Student: The target is the small subunit of propanediol utilization dehydratase: MGKTATNKTLDEFTLENVLSDKVTAQDMRITPDTLRIQAAIARDAGRDRLAMNFERAAELTAVPDDRILEIYNALRPYRSTKEELMAIADDLENRYQAKICAAFVREAATLYVERKKLKGDD

The starting antibody Fv is: VH: QVQLVQSGAEVKKPGASVKVSCKAFGYTFKKYDIHWVRQAPGQGLEWVGWIFPLNGNTNYAQKFQGRVTMTRDTSISTAYMELSRLRSDDTAVYYCARDGELSLDDDYLEYWGQGTMVTVSS VL: DIQMTQSPSSVSASVGDRVTIACRASQSVYYHLNWYQQRPGKAPQLLIYAASKLQSGVPSRFSGSGSGTDFTLTINSLQPEDFATYYCQQTYSSGFTFGGGTKLEIK

Tutor: All structures and binding effects discussed here are computed predictions, not measurements.

Student: Numbering each chain sequentially, the first round is VH F52->N + VH L102->F. F52 rests against target E70 and N73, and L102 against target Y72. What happens?

Tutor: The pair is predicted to impair binding, so the starting design remains the parent. The model cannot place this variant reliably, which leaves no contacts to show which mutation is responsible.

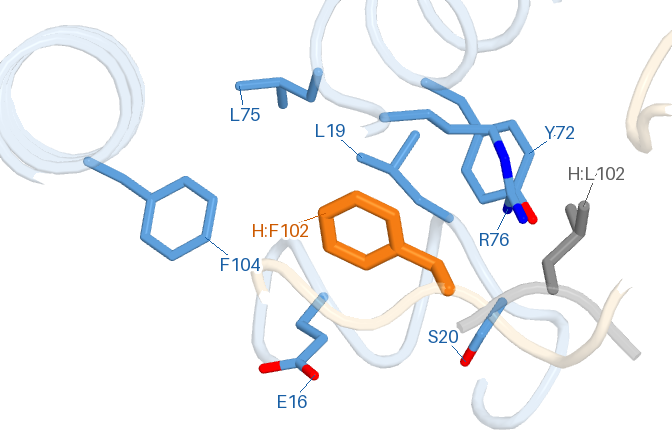
VH L102->F is shown near target Y72, L75 and R76, with the old side chain gray, the new one orange and target residues blue. Dashes in these pictures mark polar contacts in a single prediction; the text follows the consensus of the predictions, so the two can differ.

Student: What about VH D33->H + VH L104->H? D33 hydrogen-bonds to target N73 and forms salt bridges with R76 and R79. L104 contacts target Y72, L75 and R76.

Tutor: That is predicted to be neutral, and the parent stays. H33 contacts target N73 and hydrogen-bonds to R79, while H104 only grazes Y72 and P77. Backbone bonds from VH S103 and D106 to target R76 also disappear. The contacts do not explain why these losses cost so little.

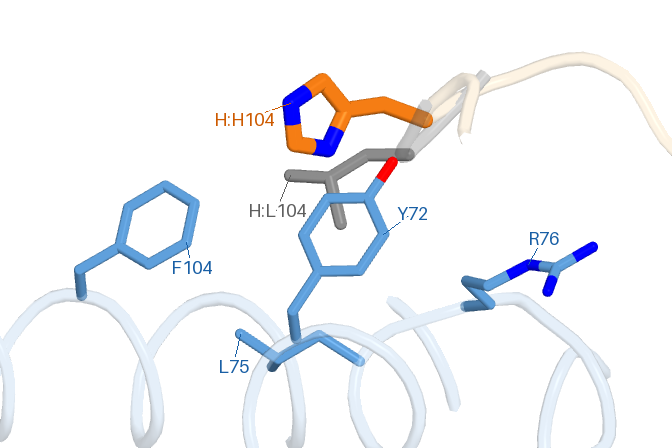
VH L104->H is shown with target Y72, L75 and R76.

Student: And VH N57->S? The asparagine just brushes target R79.

Tutor: Predicted binding is essentially unchanged, so the mutation is dropped. Serine only skims target N73. Some contacts rearrange elsewhere, but neither side chain seems to contribute much.

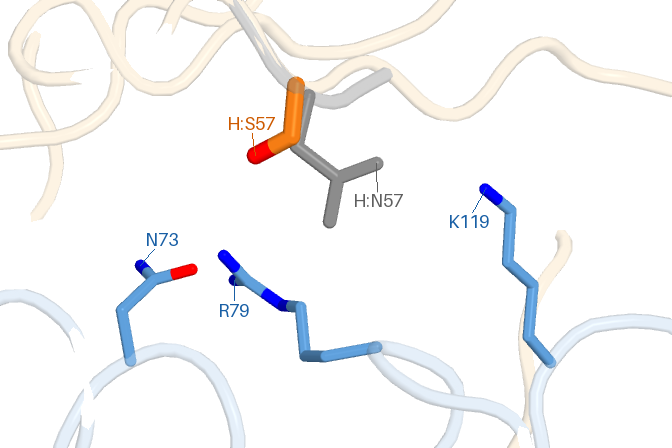
VH N57->S appears beside target N73, R79 and K119.

Student: Next is VH D99->E + VH E110->A in CDR-H3. D99 forms a salt bridge with target R76, and E110 has no stable target contact.

Tutor: This variant is predicted to bind more tightly and becomes the parent. The pose shifts, E99 keeps the bridge, and A110 still has no steady partner. The longer acid may meet the arginine more comfortably, or removing a spare charge may help the loop, but the two effects cannot be separated.

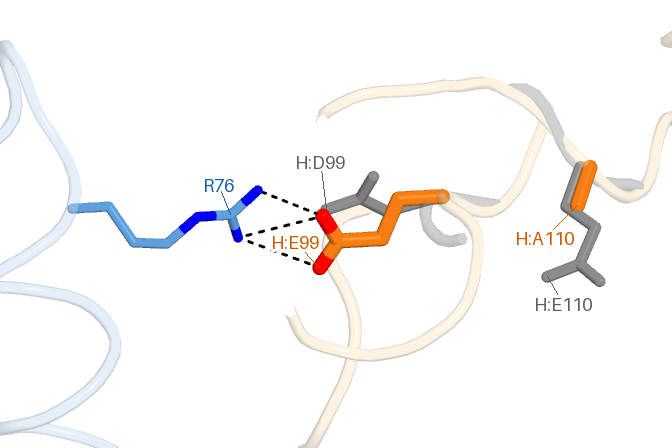
VH D99->E + VH E110->A is shown with target R76, the old binder laid onto the new pose.

Student: VH K31 lies against target L69. What does VH K31->Y do?

Tutor: It makes the design far less likely to bind, by the model, and is discarded. No dependable pose emerges. Perhaps a rigid ring cannot fit where a flexible lysine does, though there are no contacts to confirm that.

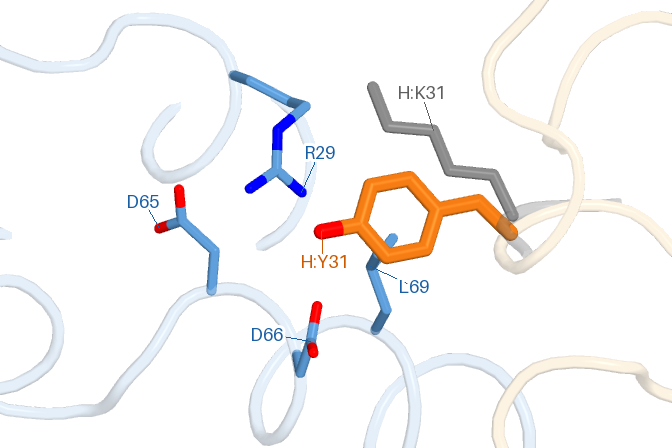
VH K31->Y is shown near target D66 and L69, the variant laid onto the parent's pose.

Student: How about VH N55->L, where the asparagine hydrogen-bonds to target E70?

Tutor: Weaker binding is predicted, so N55 stays. Leucine still touches target E70 but cannot donate a side-chain hydrogen bond, which probably leaves the carboxylate with an unsuitable, greasy neighbor.

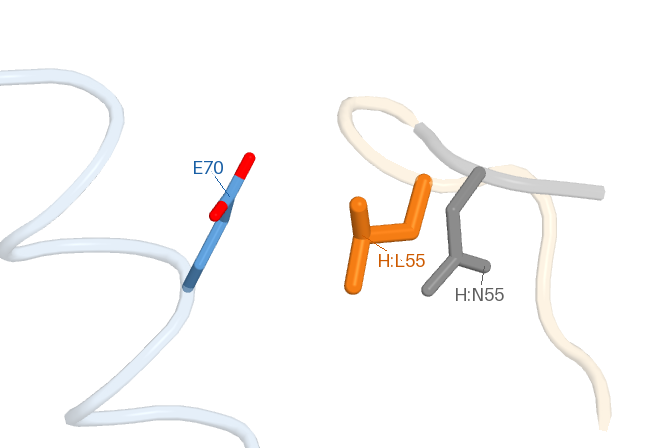
VH N55->L is shown next to target E70.

Student: Then comes VH N57->R + VH D107->E. In this parent N57 has no lasting contact, and D107 pairs with target R76.

Tutor: Together they are predicted to be beneficial, and both are carried forward. In a shifted pose, R57 forms a salt bridge with target E84 and a hydrogen bond to the R79 backbone, despite lying near the positive K119. E107 bridges both target R76 and R79, and the VL S94 backbone gains a bond to target D122. Longer side chains plausibly reach more partners, although neither mutation can take the credit alone.

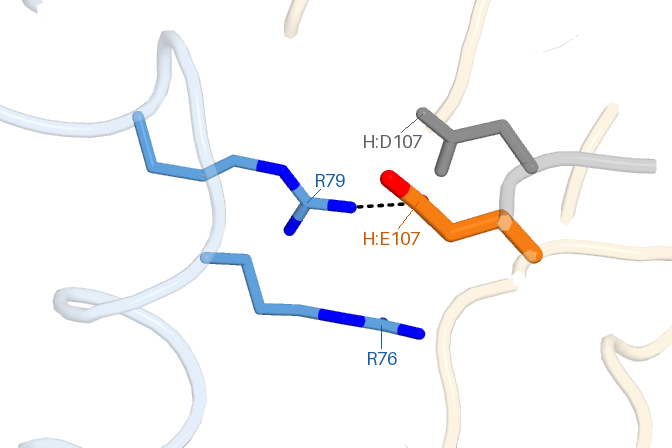
VH D107->E is shown with target R76 and R79.

Student: What of VH L102->W? The leucine sits against target Y72.

Tutor: It is predicted to be deleterious, and the parent keeps leucine. Tryptophan spreads across target L19, S20, L69 and Y72, so touching more residues does not ensure a better fit. Its bulk may disturb how the loop settles, which would also agree with the round containing VH L102->F.

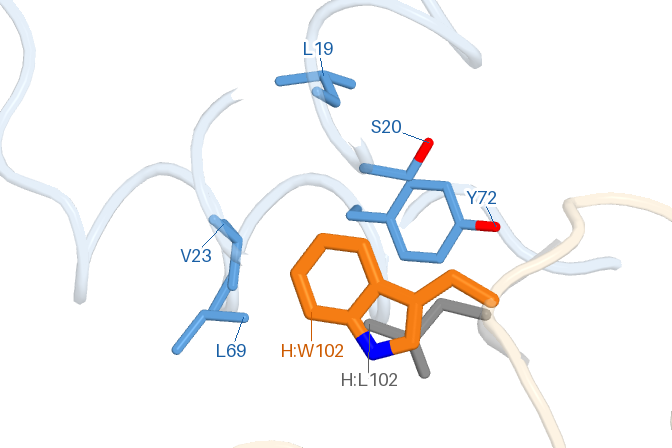
VH L102->W is shown among target L19, S20, L69 and Y72, the old binder laid onto the new pose.

Student: Now VH R57->D + VH S103->D. R57 engages target E84 and R79, while the S103 backbone bonds to target Y72 and R76.

Tutor: The variant is predicted to bind much more weakly and is set aside. D57 has no steady contact, D103 keeps only the bond to target Y72, and VH D33 loses its bond to target N73. Putting an acid in place of the partner of target E84 is a plausible cost, but either mutation could contribute.

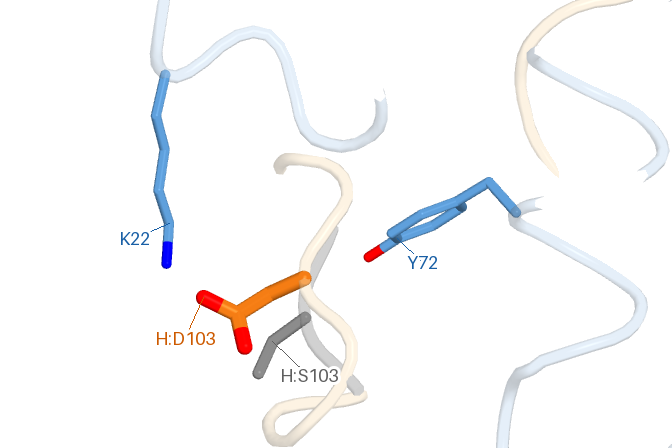
VH S103->D is shown with target K22 and Y72.

Student: In CDR-L3, VL Y92 makes only glancing contact with target Y78. How does VL Y92->G fare?

Tutor: It is predicted to improve binding, giving a new parent. The G92 backbone hydrogen-bonds to target Y78. Removing a little-used ring may give the main chain the room or flexibility to make that bond.

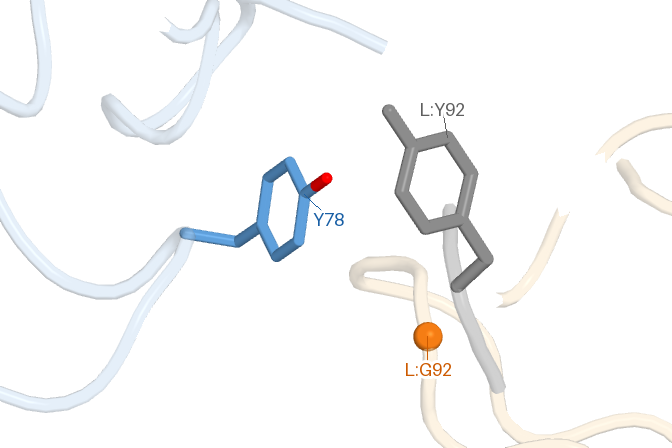
VL Y92->G appears beside target Y78.

Student: And VH K30->N? The lysine lies against target D66 and forms a salt bridge with it.

Tutor: The predicted effect is neutral, and K30 is retained. Asparagine makes no stable target contact, so the bridge seems to be worth little, perhaps because water competes for both charges.

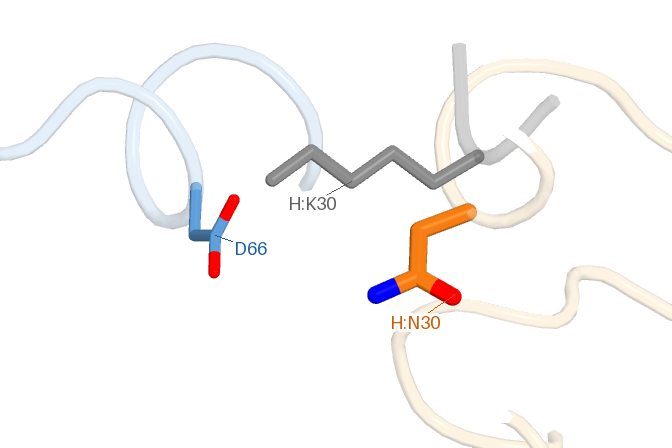
VH K30->N is shown with target D66.

Student: What about VH R57->T + VL S94->F? R57 holds target E84 and R79, while S94 touches target Y78 and bonds to D122 through both backbone and side chain.

Tutor: The model predicts a large loss of binding, so neither is kept. T57 has no steady partner, and F94 merely grazes target Y78, D121 and D122. Polar contacts vanish at both sites, and either loss could account for the decline.

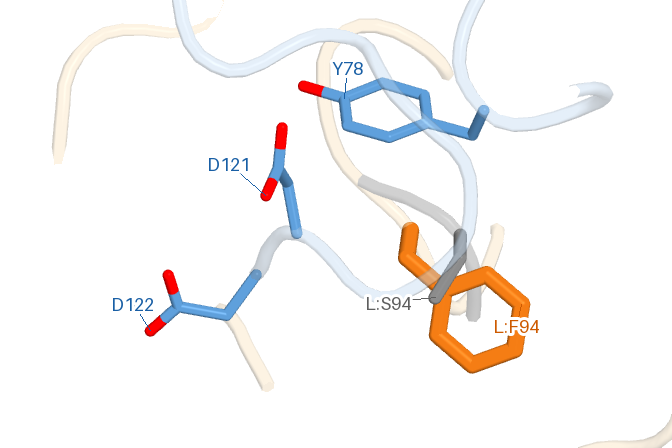
VL S94->F is shown near target Y78, D121 and D122.

Student: VH E107 forms salt bridges with target R76 and R79. What follows from VH E107->Q?

Tutor: Binding is predicted to stay about the same, and the parent stands. Glutamine lies along target R76 and hydrogen-bonds to R79. A polar group of this length apparently suffices without the charge, possibly because VH D33 and E99 already supply acids.

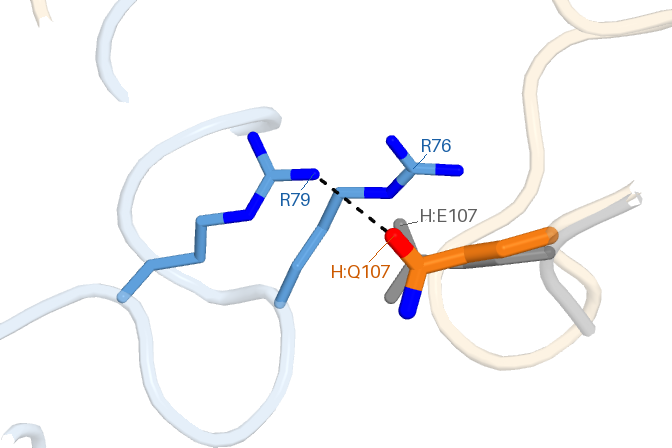
VH E107->Q appears with target R76 and R79.

Student: And VH K30->N + VH N55->R? K30 pairs with target D66, and N55 hydrogen-bonds to target E70.

Tutor: This combination is less likely to bind, by the model, and is not adopted. N30 loses its contact, while R55 forms a salt bridge with target E70. Since K30->N alone is neutral in the same parent, suspicion falls on arginine despite its complementary charge. Taken with the leucine result, this suggests that the site prefers a compact polar residue.

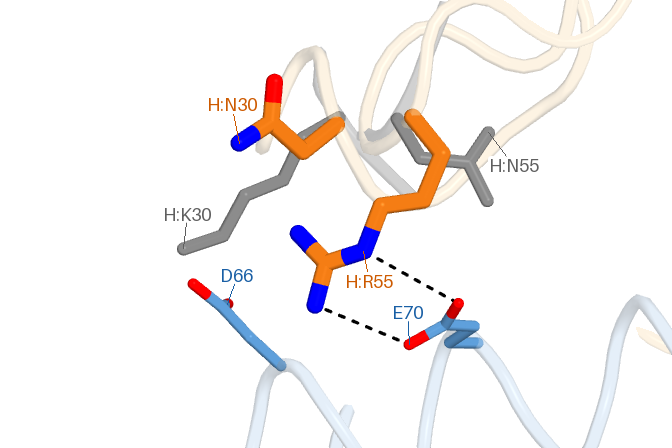
VH K30->N + VH N55->R is shown with target D66 and E70.

Student: Which design is best overall?

Tutor: The one carrying VH N57->R + VH D99->E + VH D107->E + VH E110->A + VL Y92->G. It is predicted to bind far more tightly than the start, with a confidently modelled interface. Its sequence is: VH: QVQLVQSGAEVKKPGASVKVSCKAFGYTFKKYDIHWVRQAPGQGLEWVGWIFPLNGRTNYAQKFQGRVTMTRDTSISTAYMELSRLRSDDTAVYYCAREGELSLDDEYLAYWGQGTMVTVSS VL: DIQMTQSPSSVSASVGDRVTIACRASQSVYYHLNWYQQRPGKAPQLLIYAASKLQSGVPSRFSGSGSGTDFTLTINSLQPEDFATYYCQQTGSSGFTFGGGTKLEIK

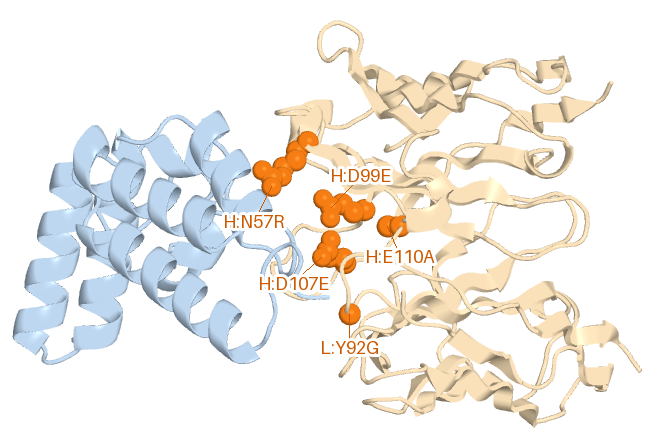
The final complex is shown with the target pale blue, the binder pale orange and side chains that differ from the start as orange spheres.

Student: So what does this target want from a binder?

Tutor: The predictions favor acidic or polar partners around target R76 and R79. VH D33, E99 and E107 supply them, though not every charge is essential. They also favor designs with VH R57 reaching target E84, although that arginine always arrives or leaves alongside another mutation.

Along the target's helical stretch from D66 to L75, the favored design packs with VH K31, F52, L54, L102 and L104, and offers target E70 a small hydrogen-bond donor in VH N55. Near target Y78 and D122, it uses the small residues VL G92 and S94.

VH K30 appears replaceable. The predictions argue against tyrosine at VH 31, tryptophan at VH 102, and leucine or arginine at VH 55, even where the larger side chain adds contacts or a salt bridge.